User: A lysine in a loop beside several helices marks the site in question on the chemotaxis phosphatase CheX-like domain-containing protein from unclassified Desulfobacteraceae. The binder is a nanobody, and both chains are numbered sequentially.

The target is MNDQVKKILSDVAVKTLEDLAFIFSFPEEEGDDIPVDSSVAVSVSFSGPFSGTLVIRISNQVLPELTANMLGVEEEETTIDQKNDALKETINVICGNLLPAIAGKEALFNINTPCIISDGESEIEEDGAKTDYVARLSIDDDQCDLFLFIDGKIPSSITQEVREND

The starting nanobody is QVQLQESGGGLVQAGGSLRLSCAASGSTSNIRFMGWYRQAPGKQRELLASINPYGVTEYADSVKDRFTISRDNAKNTVYLQINSLKPEDTAVYYCNSESGLFMWNAEDYWGQGTQVTVSS

Co-folded model of the target and the binder:
Amino acid sequence: MNDQVKKILSDVAVKTLEDLAFIFSFPEEEGDDIPVDSSVAVSVSFSGPFSGTLVIRISNQVLPELTANMLGVEEEETTIDQKNDALKETINVICGNLLPAIAGKEALFNINTPCIISDGESEIEEDGAKTDYVARLSIDDDQCDLFLFIDGKIPSSITQEVREND
Amino acid sequence: QVQLQESGGGLVQAGGSLRLSCAASGSTSNIRFMGWYRQAPGKQRELLASINPYGVTEYADSVKDRFTISRDNAKNTVYLQINSLKPEDTAVYYCNSESGLFMWNAEDYWGQGTQVTVSS
Repeated sequence: MNDQVKKILSDVAVKTLEDLAFIFSFPEEEGDDIPVDSSVAVSVSFSGPFSGTLVIRISNQVLPELTANMLGVEEEETTIDQKNDALKETINVICGNLLPAIAGKEALFNINTPCIISDGESEIEEDGAKTDYVARLSIDDDQCDLFLFIDGKIPSSITQEVREND
Repeated sequence: QVQLQESGGGLVQAGGSLRLSCAASGSTSNIRFMGWYRQAPGKQRELLASINPYGVTEYADSVKDRFTISRDNAKNTVYLQINSLKPEDTAVYYCNSESGLFMWNAEDYWGQGTQVTVSS
């Protein structure tokens, strides 16, 4: 079901930012896209029981804090290469937790190397279609967004309803 | 470190049912999956069912129609309802937690196991 995948995407992203870098974020239902010239984006593709692409776009105001906290250094000491590597590692962790959370413990995925997205490219335009799932995270006055694009659709055997619990 | 405590095993007649419970304690905030495995003598341990914090479940084909995994998030407890038991279901049943911040260094934690014996 579509709401479950969106909830998983948001929750994994929130937990990842907190666990990696002590960055506390809150999902929002709506929001404008972060301007390309004030943000950095990374994509990672994957294949398996279903295939697709995950994109993270983070405000230039947040990326130095993410990087510094991950490396144990001061924000003003972070280089552009360190920031890019920190964001690549962040999306790897999100993707690696997201896919099993959607598809189950035994599902096998190949996750490719993350890539920085060029400033002239929009993550919305990569497949010629709209984003399948979006998580918009508020971080104080700034933003981190995640976009999940699925090639085709997630098999119905995977999107079963949640079993009864709590 | 995650500690797991199983309960609910025992001797049951064929066609009967049992409900296994597994309570998790310790560092539970990083649990990615909890699940049930079983191991019969001379066989490899096999996954039966798993569930994650979002309630997404997975079942081995051999038990899909008879076994149901569920969880109580408030108690950090998972349950395995095992119905229509057959003598070939006789095994030690183990609770498992896959826990960790990162996928590549997540660790498996195991309970001590609980014996299920199905008599004909």

How should I read the comparisons?

Model: All structures and binding effects here are computed, not measured, and may be mistaken. Each mutant is compared with the template, the best design so far, which is initially the starting nanobody.

User: The starting nanobody has no reliable placement on the target, so its CDR2 residues Y54 and G55 have no assignable contacts. Does predicted binding rise after Y54E and G55L?

Model: No, it falls. The mutant is not reliably placed either, so contacts cannot explain the drop. The template stays.

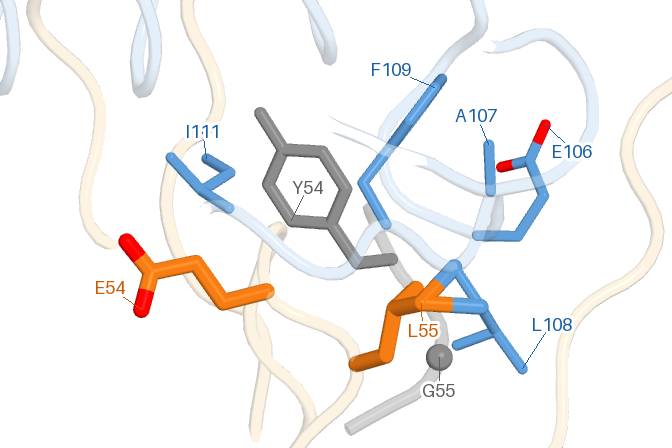
Y54E and G55L, overlaid near target E106, A107, L108, F109 and I111, with old side chains gray, new ones orange and target residues blue. Throughout, dashed lines are the polar contacts of just the one model drawn; some don't hold up in repeat predictions, and the text doesn't count them.

User: Binder N52 and T57, also in CDR2, likewise lack known partners. Do N52E and T57P improve recognition?

Model: No, predicted recognition worsens, and the placement remains uncertain. Proline may strain the backbone, but its effect cannot be separated from the added charge.

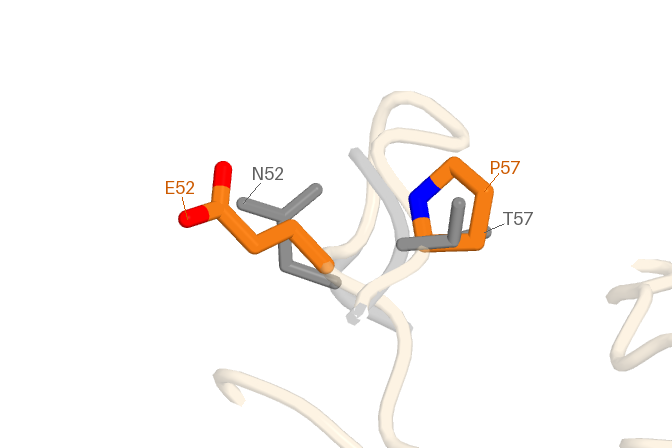
N52E and T57P in overlay, with no target residue near enough to draw.

User: Contacts are unknown for binder R32 in CDR1 and E58 in CDR2. Does the R32N, E58T mutant bind more tightly?

Model: No, predicted binding is essentially unchanged, so the template stays. With neither design docked convincingly, this says little about either charge.

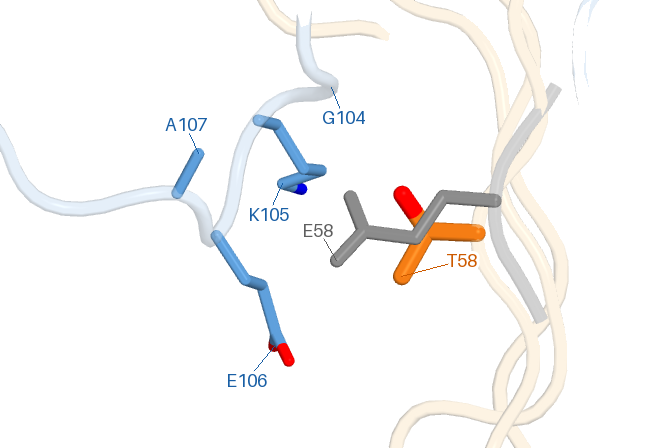
E58T beside target G104, K105, E106 and A107.

User: Binder F33 in CDR1 and L101 in CDR3 have no established partners. Classify the effect of F33L with L101V on binding.

Model: Decreased, in the prediction. Both side chains shrink while staying hydrophobic, but without a trustworthy complex the cause is unclear.

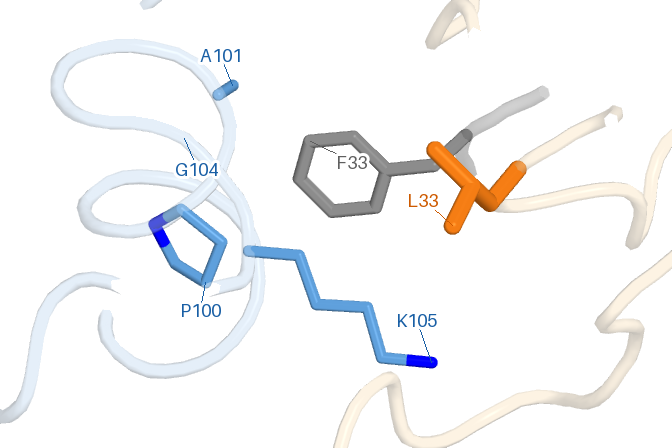
F33L beside target P100, A101, G104 and K105.

User: Binder L101 and W104, both in CDR3, have no defined contacts. Is L101H with W104L better, worse or a tie?

Model: Better, as modelled, and this mutant becomes the template. It has a credible placement: binder H101 rests against target K15, D19 and N97 and hydrogen-bonds to D19, while binder L104 lies on target L20 and V93. Leucine may fit that hydrophobic patch better than bulky tryptophan, though neither substitution is tested alone.

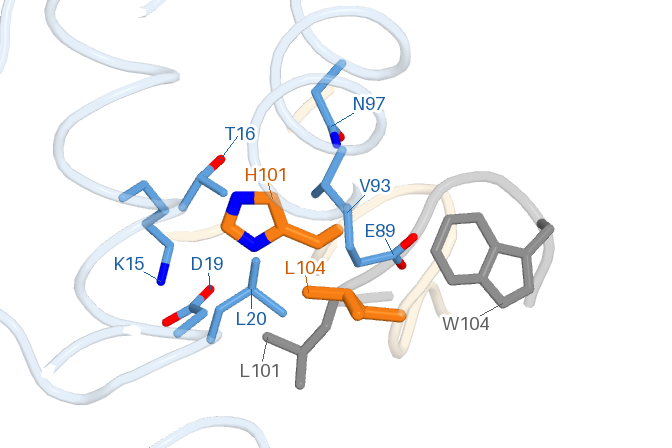
L101H and W104L among target K15, T16, D19, L20, E89, V93 and N97.

User: In CDR2, binder I51 makes no consistent contact. Binder E58 lies against target G104 and E106 and hydrogen-bonds to the backbone of K105 and E106. Is the I51M, E58K mutant a stronger binder?

Model: No, it is predicted to be far weaker, with no dependable placement. Lysine cannot accept hydrogen bonds from backbone amides as glutamate can, and it brings positive charge near target K105. That is a plausible cause, although I51M could also disturb the nanobody.

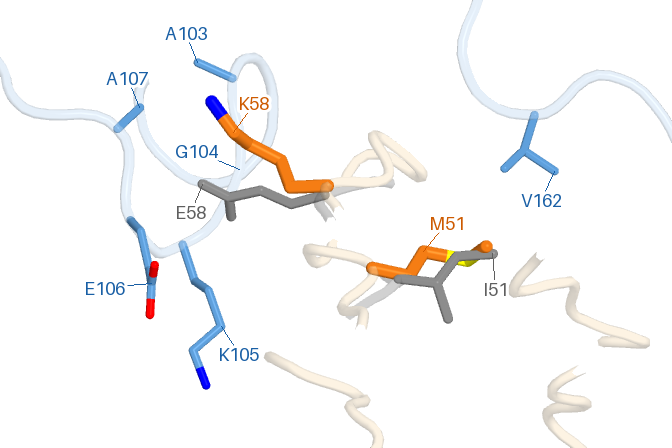
E58K and I51M, overlaid near target A103 through A107 and V162.

User: Binder Y54 contacts target Q4, K7, I8 and D11, with a backbone hydrogen bond to Q4 and a hydrogen bond to D11. Binder E98, in CDR3, forms a salt bridge with target K105. Does binding rise after Y54F and E98Y?

Model: No, computed binding falls sharply and the docking becomes uncertain. The mutant lacks both the hydroxyl that probably engages D11 and the charge that pairs with K105. Either loss could be responsible.

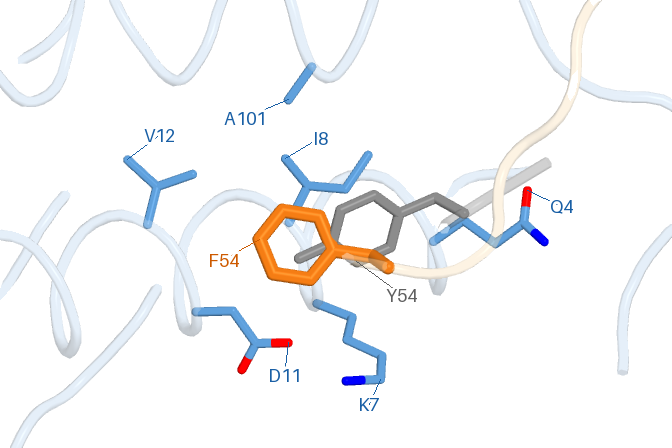
Y54F beside target Q4, K7, I8, D11, V12 and A101.

User: Binder N30, in CDR1, hydrogen-bonds to target K15. Does N30D improve recognition?

Model: Yes, predicted recognition improves, and D30 is carried into the template. It forms a salt bridge with target K15, and binder L104 gains contact with target D19. Aspartate keeps roughly the shape of asparagine while adding negative charge, so attraction to the lysine is the likely benefit.

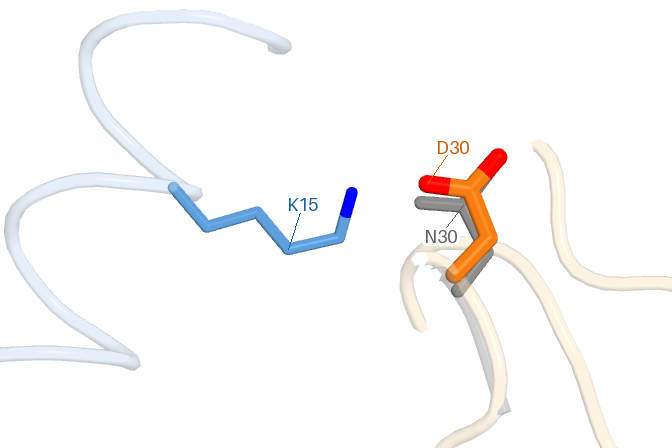
N30D beside target K15.

User: Binder L104 now sits against target D19, L20 and V93. Does the L104S mutant bind more tightly?

Model: No, modelled binding is weaker. Serine holds no lasting contact, probably because it is too short and polar to cover the patch. Other contacts shift too. Binder R32 gains a hydrogen bond to target N97, and binder F102 reaches target V12 and K15. Binder Y54 stops packing against target Q4, while binder H101 loses its packing with target K15 and a hydrogen bond to T16.

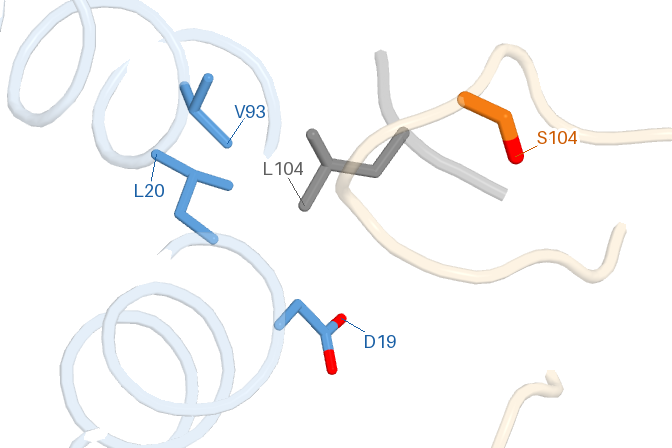
L104S beside target D19, L20 and V93.

User: Starting again from binder L104 on target D19, L20 and V93, classify the effect of L104F.

Model: Greatly decreased, by prediction, and the nanobody no longer settles into a clear position. Hydrophobicity alone seems insufficient here. A rigid aromatic ring may fit poorly where branched leucine fits well, which would be consistent with the gain when W104 is replaced.

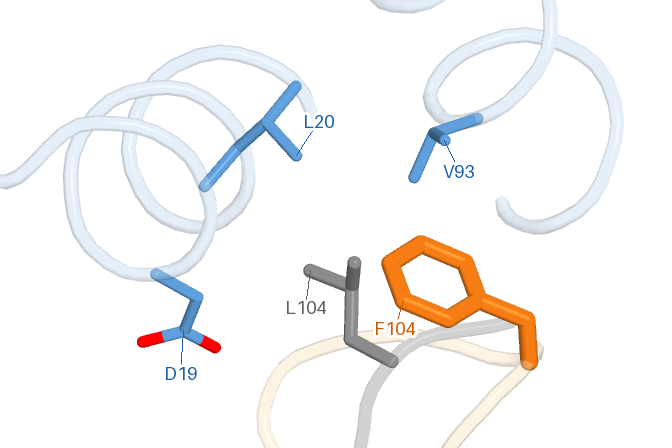
L104F, overlaid near target D19, L20 and V93.

User: Binder R32 only grazes target N97, while binder Y54 lies along target Q4, K7, I8 and D11, hydrogen-bonding to Q4 and D11. Is R32K with Y54L better, worse or a tie?

Model: Much worse in the model, with no credible docking. R32K keeps the charge at a marginal contact, whereas Y54L removes a ring and hydroxyl from an extensive one. Y54L is therefore the likelier cause, though it is not isolated.

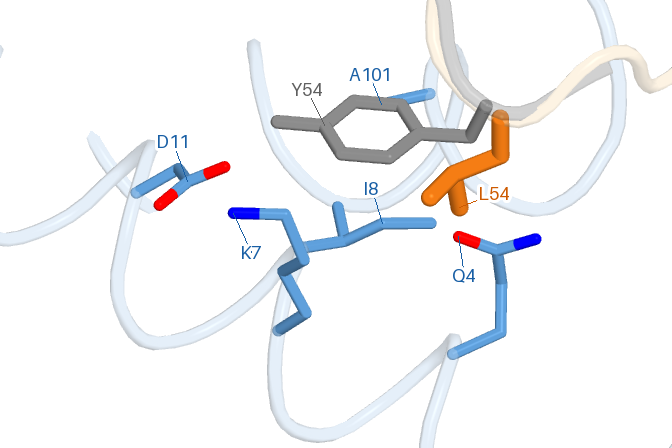
Y54L, overlaid near target Q4, K7, I8, D11 and A101.

User: Binder G55 just brushes target V162, and binder L104 covers target D19, L20 and V93. Is the G55I, L104P mutant a stronger binder?

Model: No, it is expected to be far weaker. Binder I55 only skims target Q4, and P104 has no stable partner. Binder H101 also loses its packing and hydrogen bond with target T16, and binder F102 leaves target G96. Proline may reshape CDR3, though replacing glycine could strain CDR2 as well.

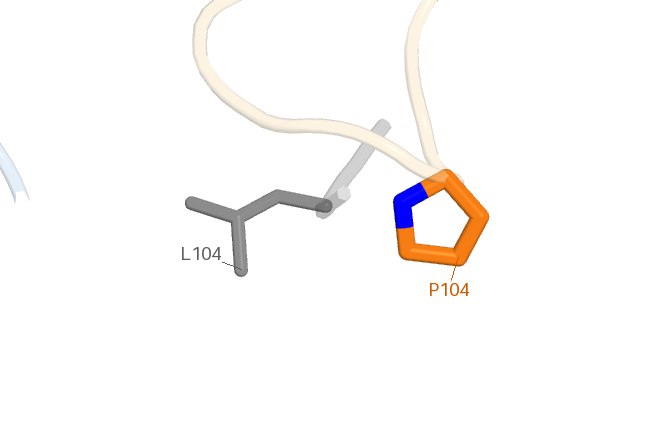
L104P in overlay, with no target residue near enough to draw.

User: Binder F33 rests on target P100, G104 and K105, and binder T57 has glancing contact with target E161. Does binding rise after F33K and T57D?

Model: No, predicted binding falls steeply, leaving the placement unresolved. Each new charge could meet a like one, with binder K33 near target K105 and binder D57 near target E161. Losing the ring against target P100 may add to the cost.

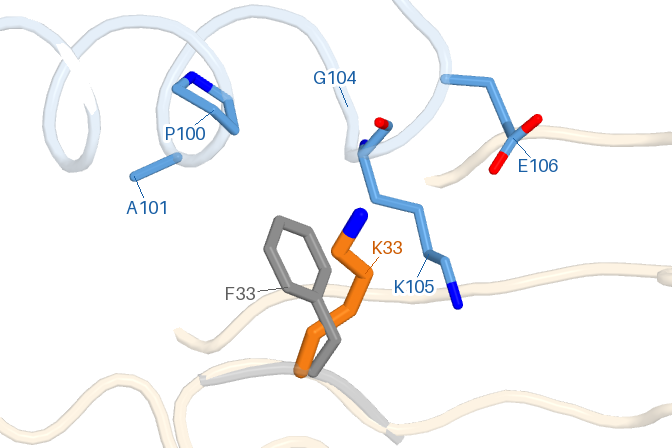
F33K, overlaid near target P100, A101, G104, K105 and E106.

User: Binder E98 presses against target K105 and forms a salt bridge with it. Binder F102 touches target G96 and makes a backbone hydrogen bond to N97. Do E98R and F102H improve recognition?

Model: No, computed recognition worsens greatly, and no convincing complex emerges. Arginine would turn attraction to K105 into repulsion. Histidine could in principle keep the backbone bond, so suspicion falls mainly on E98R, without proof.

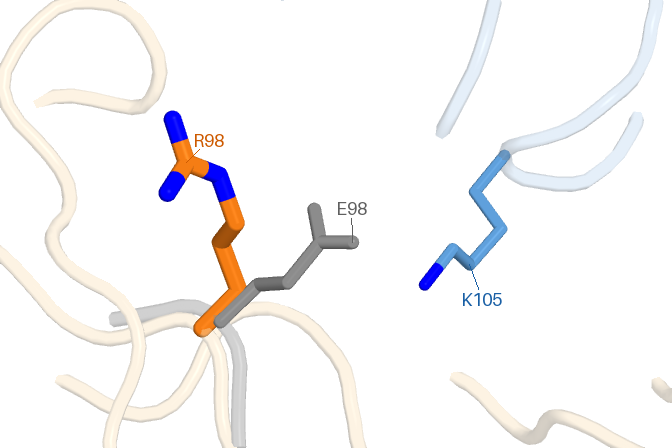
E98R, overlaid near target K105.

User: In CDR3, binder G100 has no persistent contact, and binder L104 meets target D19, L20 and V93. Does the G100N, L104E mutant bind more tightly?

Model: No, predicted binding is much weaker and the position becomes indeterminate. Glutamate would put negative charge on a hydrophobic patch beside acidic D19. Losing the glycine may also restrict the loop.

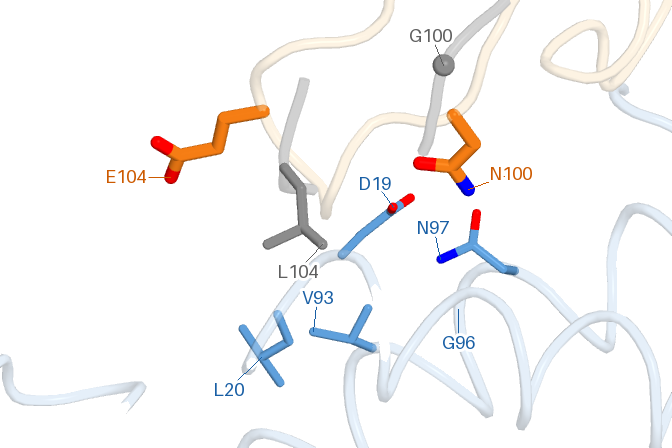
L104E and G100N, overlaid near target D19, L20, V93, G96 and N97.

User: Binder D30 forms a salt bridge with target K15. Classify the effect of D30G.

Model: Decreased, as modelled. Glycine has no side chain to reach the lysine and keeps no regular contact. Aspartate thus outperforms both asparagine and glycine in single substitutions, which supports a real role for the charge pair in the model.

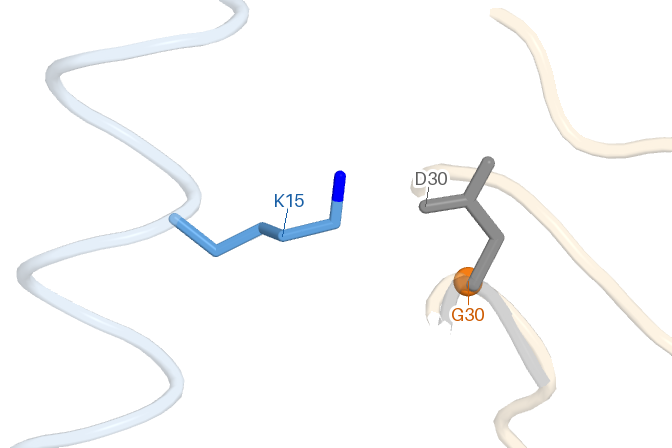
D30G near target K15.

User: Binder Y54 spans target Q4, K7, I8 and D11, hydrogen-bonding to Q4 and D11, and binder L104 lies on target D19, L20 and V93. Is Y54V with L104T better, worse or a tie?

Model: Far worse, by prediction, with no reliable binding arrangement. Valine lacks tyrosine's reach and hydroxyl, and threonine is shorter and more polar than leucine. Both patches probably lose coverage, but the blame cannot be divided.

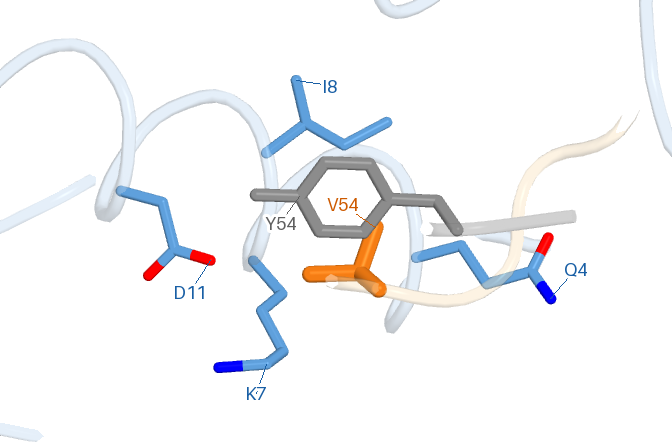
Y54V beside target Q4, K7, I8 and D11.

User: In the template, binder H101 contacts target K15, T16, V93 and N97, hydrogen-bonding to T16 and N97. Binder F102 touches target G96 and makes a backbone hydrogen bond to N97. Is the H101L, F102Q mutant a stronger binder?

Model: Yes, it is predicted to be far stronger, and it becomes the template. Binder L101 gives up histidine's hydrogen bonds but keeps its neighbors and adds target D19. Binder Q102 retains the backbone bond to N97 without packing against G96. Binder N105 gains a hydrogen bond to target D19, while binder L104 loses target V93.

Leucine may nestle better against V93 and the nonpolar parts of the surrounding side chains, and glutamine may suit position 102 better than a large ring. Neither can be credited alone. Since H101L restores the starting residue, the earlier gain may have owed more to W104L than to L101H.

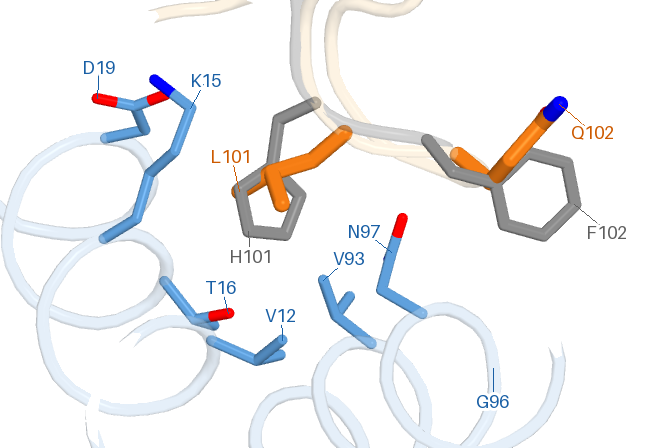
H101L and F102Q among target V12, K15, T16, D19, V93, G96 and N97.

User: Which design is best overall?

Model: That last mutant, which differs from the start by N30D, F102Q and W104L. It has a confidently modelled interface and far better predicted binding than the starting nanobody.

Its sequence is QVQLQESGGGLVQAGGSLRLSCAASGSTSDIRFMGWYRQAPGKQRELLASINPYGVTEYADSVKDRFTISRDNAKNTVYLQINSLKPEDTAVYYCNSESGLQMLNAEDYWGQGTQVTVSS

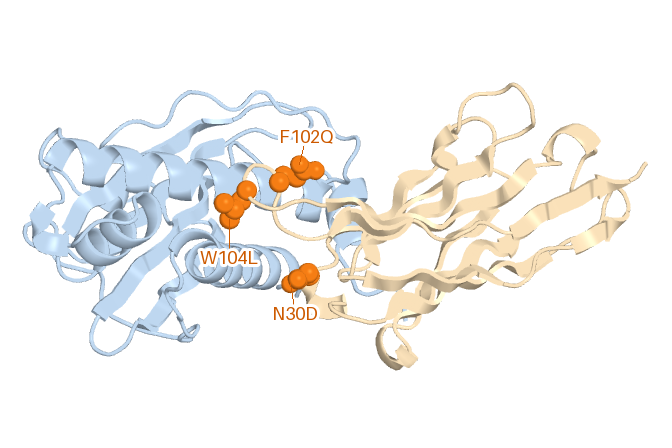
The whole final complex, with the target pale blue, the binder pale orange and side chains that differ from the start as orange spheres.

User: What does this target want from a binder?

Model: The predictions favor acidic partners for its lysines: binder D30 for target K15, and binder E98 for target K105. Binder F33, Y37, L47 and S50 also surround K105, while binder E58 hydrogen-bonds to the backbone of that loop. In CDR2, they favor keeping Y54, whose ring lies along the target's first helix and whose hydroxyl likely engages D11.

In CDR3, they favor leucine at 101, against target K15, T16, D19, V93 and N97, and leucine at 104, against target D19 and L20. Between them, binder Q102 makes a backbone bond to target N97, and binder M103 covers target N92 and V93.

The evidence is clearest at binder positions 30 and 104, since the rest comes from paired substitutions or contacts alone. The predictions argue against positive charge near target K105, against trimming binder Y54, against removing the acid at 30, and against small polar, acidic, aromatic or proline residues at 104.